# Designing a minibinder for a Campylobacter rectus protein

The target is the CPCC family cysteine-rich protein of Campylobacter rectus.

Target sequence: MIRCPCCGYLTMKYINANDGFCVDICPVCFWQFDNISNSDPDRSRGPNSVSLNQAKENYKKMGAMEERFLHFVRPP

Starting binder: MSVEEFKREALEMLERIKRKNGGSVDTKDVSNDHIYDLMQMLDELSKDEQEEIIDWLENRIDEYAYTTRFIADVLRDHKNQ

Here is the predicted structure of the unmutated complex.
């Protein structure tokens, strides 16, 4: 288990680092793990609609990586 | 929403992903938006219907089986919150 890059909590369980099938979605902020976003955190090029840095800002302000996911997130 | 409507919508989503990827379906192509839509549809079903959907996703033996197993795990976590 590793830390979610968006919220920083130890929530990432389904990371497959060797074959590119990383599909884990953090239950705390709803960020989907994505190596492209980790490498280029100011651009949205992966499965998330916003960049990693935008998602971090959104989490701090509202409690999810995007407002539309507030109903699905869980407390840390 | 009904169980049959859920099944139809989920298979249509997977078929669209398949066409975009040139004939294959990969779990990395299941986005937060896809999961969001599936969670909303699941929430409209009864608990018994939710369990039927999750079993259906988990027990497929076709070309979608790997991806629907992933989806089932995500939806089960959502259901059990």
């Amino acid at each position: 288990m590793i830390r979610c890059p968006c919220c920083g909590y130890l929530t990432m369980k389904y990371i497959n680092a060797n074959d590119g099938f990383c599909v884990d979605i953090c239950p705390v902020c709803f960020w989907q793990f994505d190596n492209i976003s980790n490498s280029d955190p100011d651009r949205s090029r992966g499965p998330n609609s916003v960049s990693l840095n935008q998602a971090k800002e959104n989490y701090k302000k509202m409690g999810a990586m995007e407002e539309r996911f507030l109903h699905f997130v869980r407390p840390p | 929403m009904s169980v049959e409507e859920f099944k139809r919508e989920a298979l249509e989503m997977l078929e669209r992903i398949k066409r975009k990827n040139g004939g294959s379906v990969d779990t990395k192509d299941v986005s937060n938006d896809h999961i969001y839509d599936l969670m909303q549809m699941l929430d409209e079903l009864s608990k018994d219907e939710q369990e039927e959907i999750i079993d259906w996703l988990e027990n497929r033996i076709d070309e979608y089986a790997y991806t629907t197993r992933f989806i089932a795990d995500v939806l089960r976590d959502h259901k059990n919150q």

Every structure and binding outcome here is computed, not measured.

## Helix 2 and the loop before it

How should the binder replacement S31Y be categorised: affinity-enhancing, affinity-reducing or affinity-neutral?

Prediction: Affinity-reducing. The binder's loop serine rests against target P47, and with tyrosine no reliable pose emerges. The ring may be too bulky here. The starting design remains the reference, meaning the best design so far, on which each variant is built.

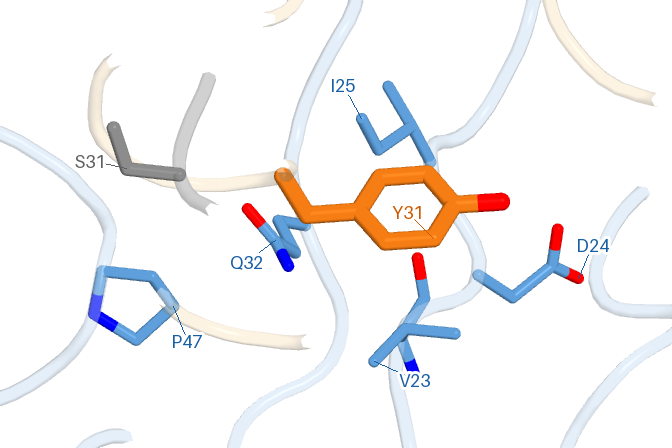
S31Y overlaid on the earlier pose, with the old side chain gray, the new one orange, and target V23, D24, I25, Q32 and P47 blue. Throughout, dashed lines are the polar contacts of just the one model drawn; the text follows the consensus of the predictions, so the two can differ.

Does N32E+D33L make the binder bind better?

Prediction: No, it binds worse. In helix 2, binder N32 hydrogen-bonds with target F30, Q32 and N48, while binder D33 forms a salt bridge with target R68. The variant cannot be placed confidently, and either replacement could be responsible.

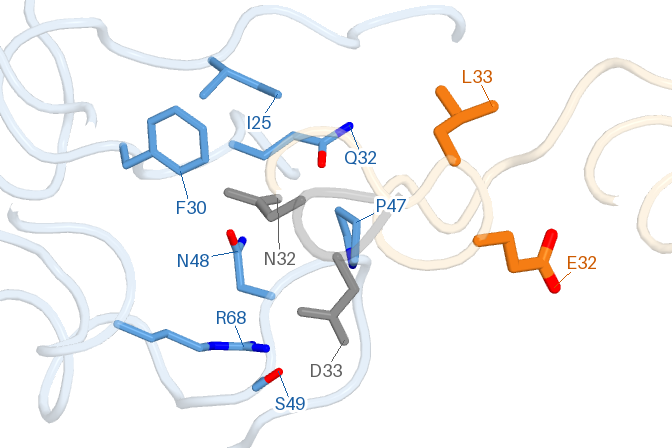
N32E+D33L overlaid on the earlier pose, near target F30, Q32, N48 and R68.

## Helix 4 and the target's loops

With Y66Q+F70E, does the binder become less sticky toward the target?

Prediction: No, it becomes stickier. In helix 4, position 66 goes from no steady contact to grazing target F21, and position 70 trades target V23 for F21 and C22. Binder T27 also gains those partners, so broader packing may explain the result. Both replacements enter the reference.

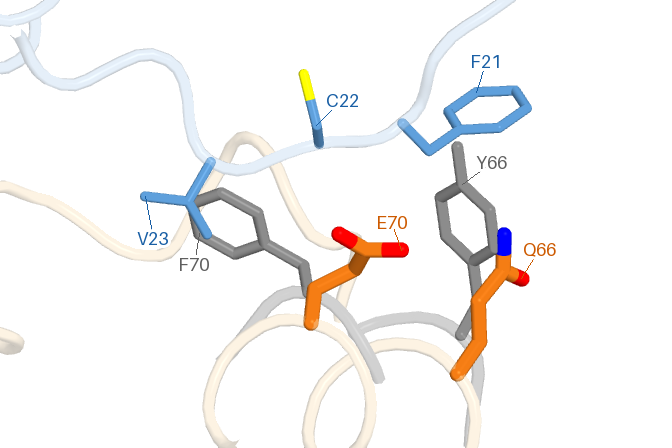
Y66Q+F70E beside target F21, C22 and V23.

Does Q66M improve complementarity at the interface?

Prediction: No, binding worsens sharply. The glutamine only brushes target F21, yet methionine leaves the binder without a dependable pose. So light a contact does not explain so large a loss.

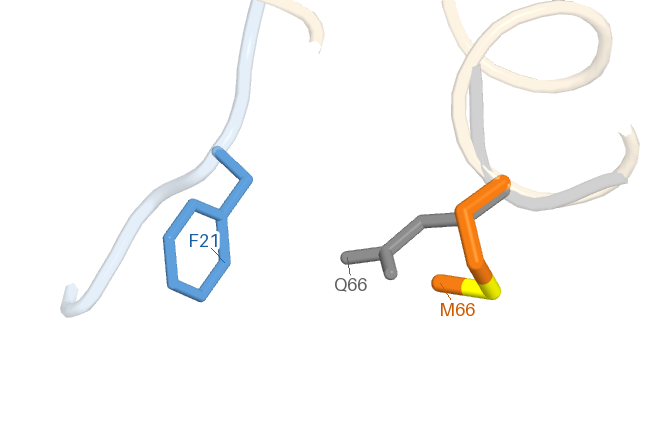
Q66M overlaid on the earlier pose, beside target F21.

## Contacts across both helices

If D26A+N32D were built, would it beat the reference?

Prediction: Probably not; it would fall far short. Binder D26, in the loop, has no steady partner, whereas binder N32 hydrogen-bonds to target N48 and the backbone of F30. The variant's placement is uncertain. Aspartate lacks asparagine's side-chain donor and brings charge near hydrophobic residues, a plausible cost, though D26A may contribute.

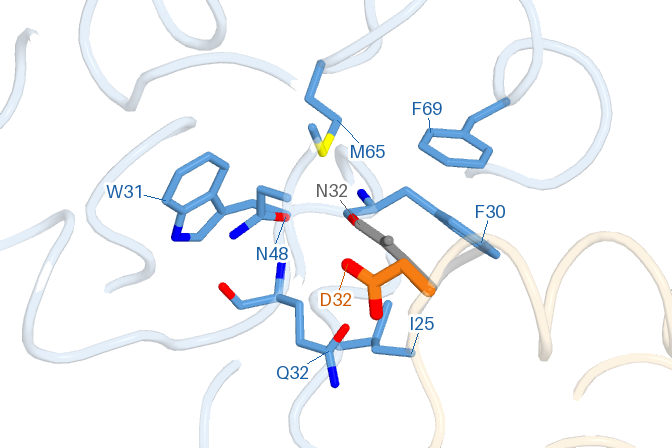
N32D overlaid on the earlier pose, among target I25, F30, Q32, N48 and F69.

Is N32P+V74K affinity-enhancing, affinity-reducing or affinity-neutral?

Prediction: Affinity-enhancing. Proline gives up the asparagine's hydrogen bonds but nestles against target I25, F30, Q32 and F69, and it often suits a helix's first turn. In helix 4, position 74 exchanges contact with target V23 for a salt bridge to D24 and a hydrogen bond to the I25 backbone. Both replacements are kept, although their contributions cannot be separated.

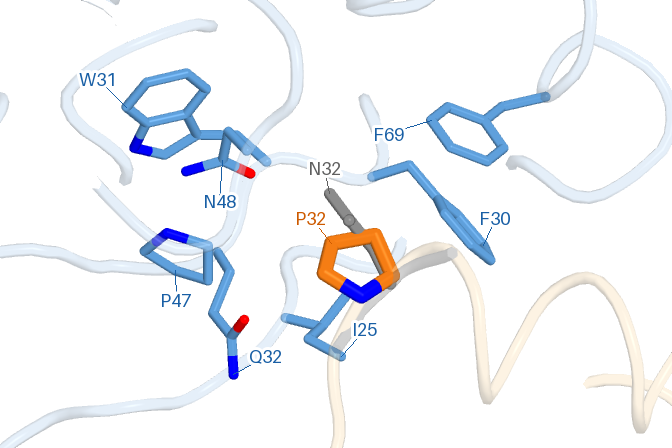
N32P among target I25, F30, Q32, N48 and F69.

Does D33F+D77E make the binder hold the target better?

Prediction: No, it binds far worse. Binder D33 and D77 form salt bridges with target R68 and R74, respectively, and the variant finds no convincing pose. Phenylalanine removes a charge while glutamate keeps one, making D33F the likelier, though unproven, cause.

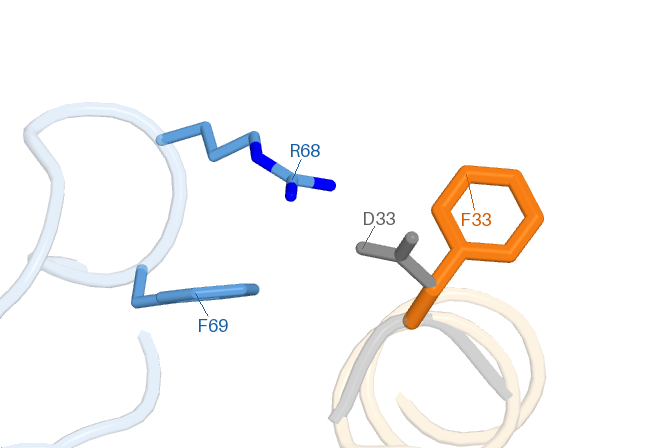
D33F overlaid on the earlier pose, beside target R68 and F69.

With Y36M, does the binder become less sticky?

Prediction: No, it becomes stickier. In helix 2, methionine lies against the same target residues as tyrosine: R68, F69 and F72. A flexible hydrophobic chain may fit this largely aromatic patch better than a rigid ring. Y36M joins the reference.

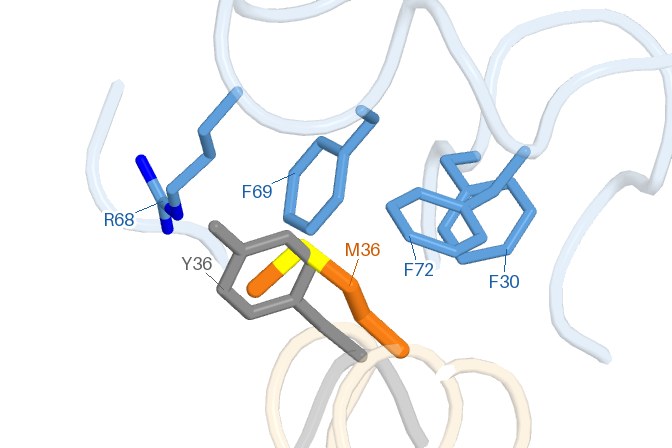
Y36M beside target F30, R68, F69 and F72.

Does P32N+M36Y improve the fit between binder and target?

Prediction: No, binding worsens greatly. Binder P32 touches target I25, Q32 and F69, and binder M36 covers R68, F69 and F72. Restoring the original residues yields no trustworthy pose. Earlier references, which lack binder K74, tolerate this pair, so its effect seems to depend on the surrounding sequence.

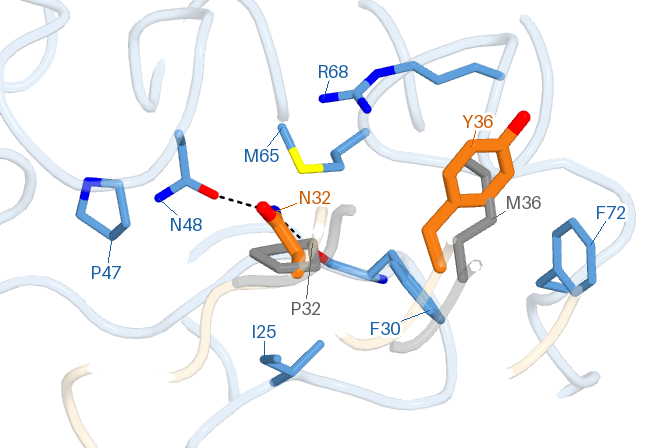
P32N+M36Y near target I25, F30, N48, R68 and F72.

## Helix 4 and the charged contacts

Would D73S+Q81E outperform the reference if it were made?

Prediction: Probably not; it would fall short. At the binder's tip, E81 adds a salt bridge to target R74, which glutamine merely touches. However, binder positions 73 and 70 lose their bridges to target K13. Those losses may outweigh a gain at the end of the chain.

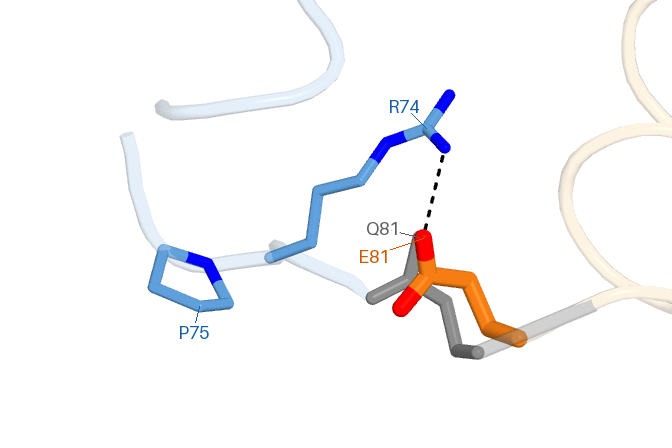
Q81E beside target R74 and P75.

Which category fits D33E+K74A: affinity-enhancing, affinity-reducing or affinity-neutral?

Prediction: Strongly affinity-reducing. Glutamate preserves the salt bridge to target R68, but alanine loses the lysine's hold on target D24 and I25. This points toward K74A without clearing D33E.

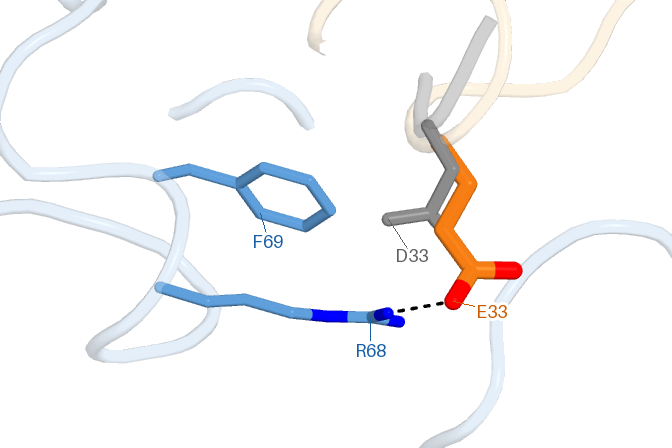
D33E beside target R68 and F69.

Does E70F+D73S make the binder bind better?

Prediction: Yes, binding goes up. Both positions surrender salt bridges to target K13. The restored phenylalanine settles against target Y14, D24 and I25, the serine skims Y14, and binder D26 gains hydrogen bonds to target N16 and N18. The new packing plausibly repays the lost charge pairing. Both replacements carry forward.

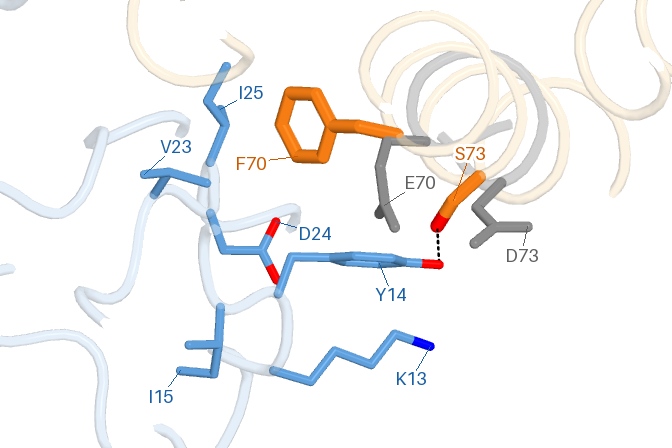
E70F+D73S near target K13, Y14, D24 and I25.

With K74E, does the binder lose some of its stickiness?

Prediction: Yes, it is less sticky. Lysine pairs with target D24 and donates a hydrogen bond to the I25 backbone. Glutamate does neither and puts negative charge beside D24, which probably repels it.

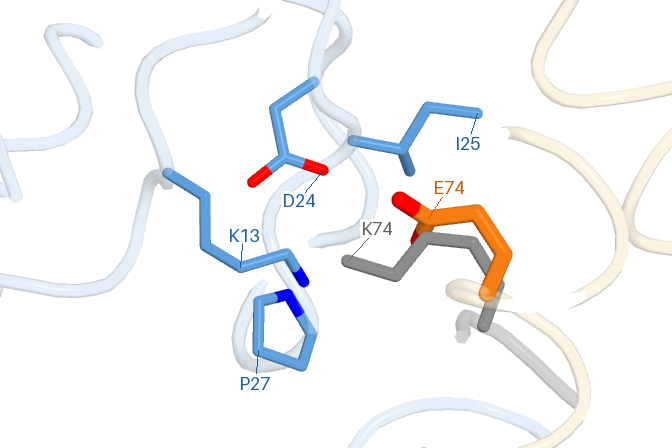
K74E near target K13, D24, I25 and P27.

## The hydrophobic patch and its borders

Does D26N+Q40E improve complementarity with the target?

Prediction: No, binding worsens. Binder position 26 loses its hydrogen bonds to target N16 and N18, while position 40 in helix 2 touches target F72 either way. The lost loop contacts may matter, as may the new charge beside an aromatic ring.

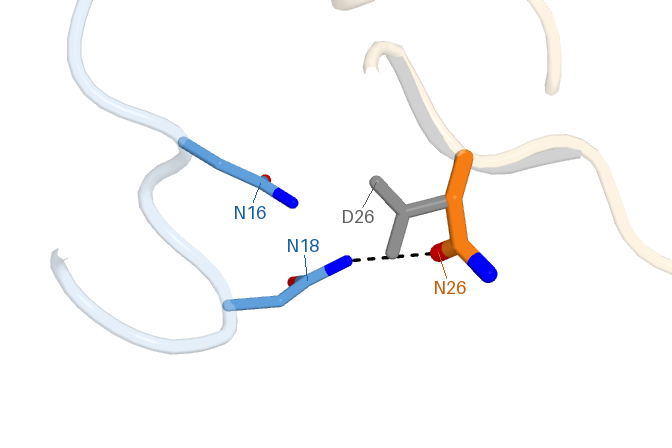
D26N beside target N16 and N18.

Assuming I35M+D43E were built, would it beat the reference?

Prediction: Most likely, yes. In helix 2, methionine retains isoleucine's contacts with target I25 and F30. Binder position 43 goes from grazing target F72 to hydrogen-bonding with H71, perhaps through glutamate's longer reach. Either could supply the gain, and both enter the reference.

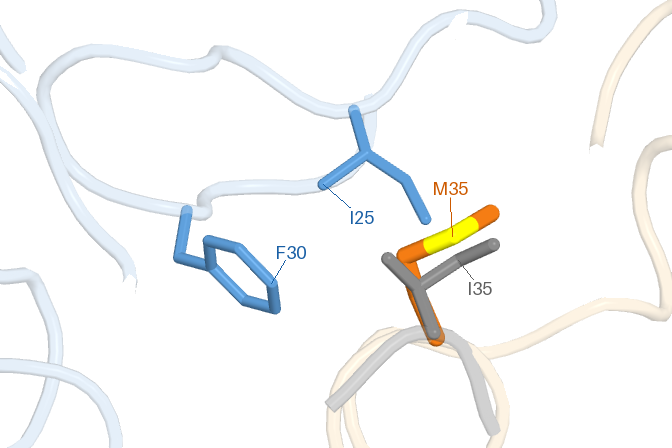
I35M beside target I25 and F30.

Is F70S+K74V best described as affinity-enhancing, affinity-reducing or affinity-neutral?

Prediction: Affinity-reducing. The phenylalanine's packing and the lysine's polar bonds around target Y14, D24 and I25 give way to faint contacts near V23, and the binder shifts. The smaller side chains probably cannot hold helix 4 in the same place.

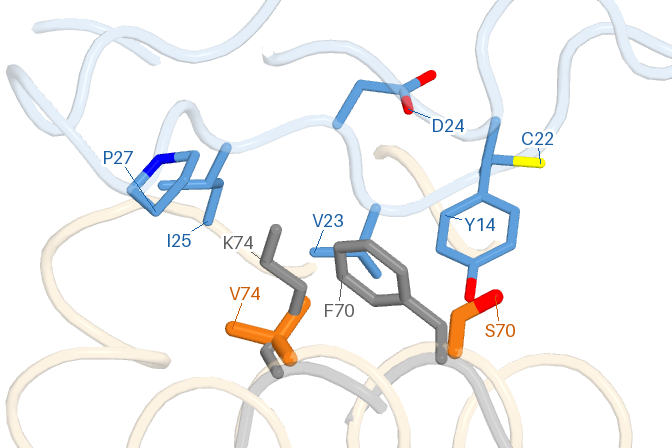
F70S+K74V near target Y14, C22, V23, D24 and I25.

## The whole interface

The best design carries N32P+I35M+Y36M+D43E+Y66Q+D73S+V74K and is predicted to bind far better than the start, with a confidently modelled interface.

Final binder: MSVEEFKREALEMLERIKRKNGGSVDTKDVSPDHMMDLMQMLEELSKDEQEEIIDWLENRIDEYAQTTRFIASKLRDHKNQ

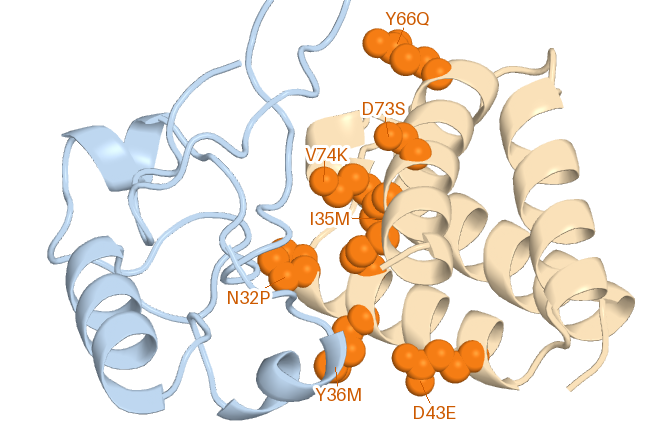
The final complex, with the target pale blue, the binder pale orange and side chains that differ from the start as orange spheres.

Along binder helix 2, the predictions favor a hydrophobic face against target I25, F30, F69 and F72: proline at 32 and methionines at 35, 36 and 39. Of these, only M36 has its benefit shown in isolation, and M39 is never varied. Acidic residues flank that face, with binder D33 meeting target R68 and binder E43 meeting target H71.

On helix 4, they favor lysine at 74 for target D24 and the I25 backbone. With that lysine present, the preferred design has phenylalanine at 70 against target Y14, together with serine at 73.

The predictions argue against tyrosine at binder position 31, methionine at 66 and negative charge at 74. Less directly, since the evidence comes from paired replacements, they also discourage acids at 32, hydrophobic residues at 33 and shortening the side chain at 74.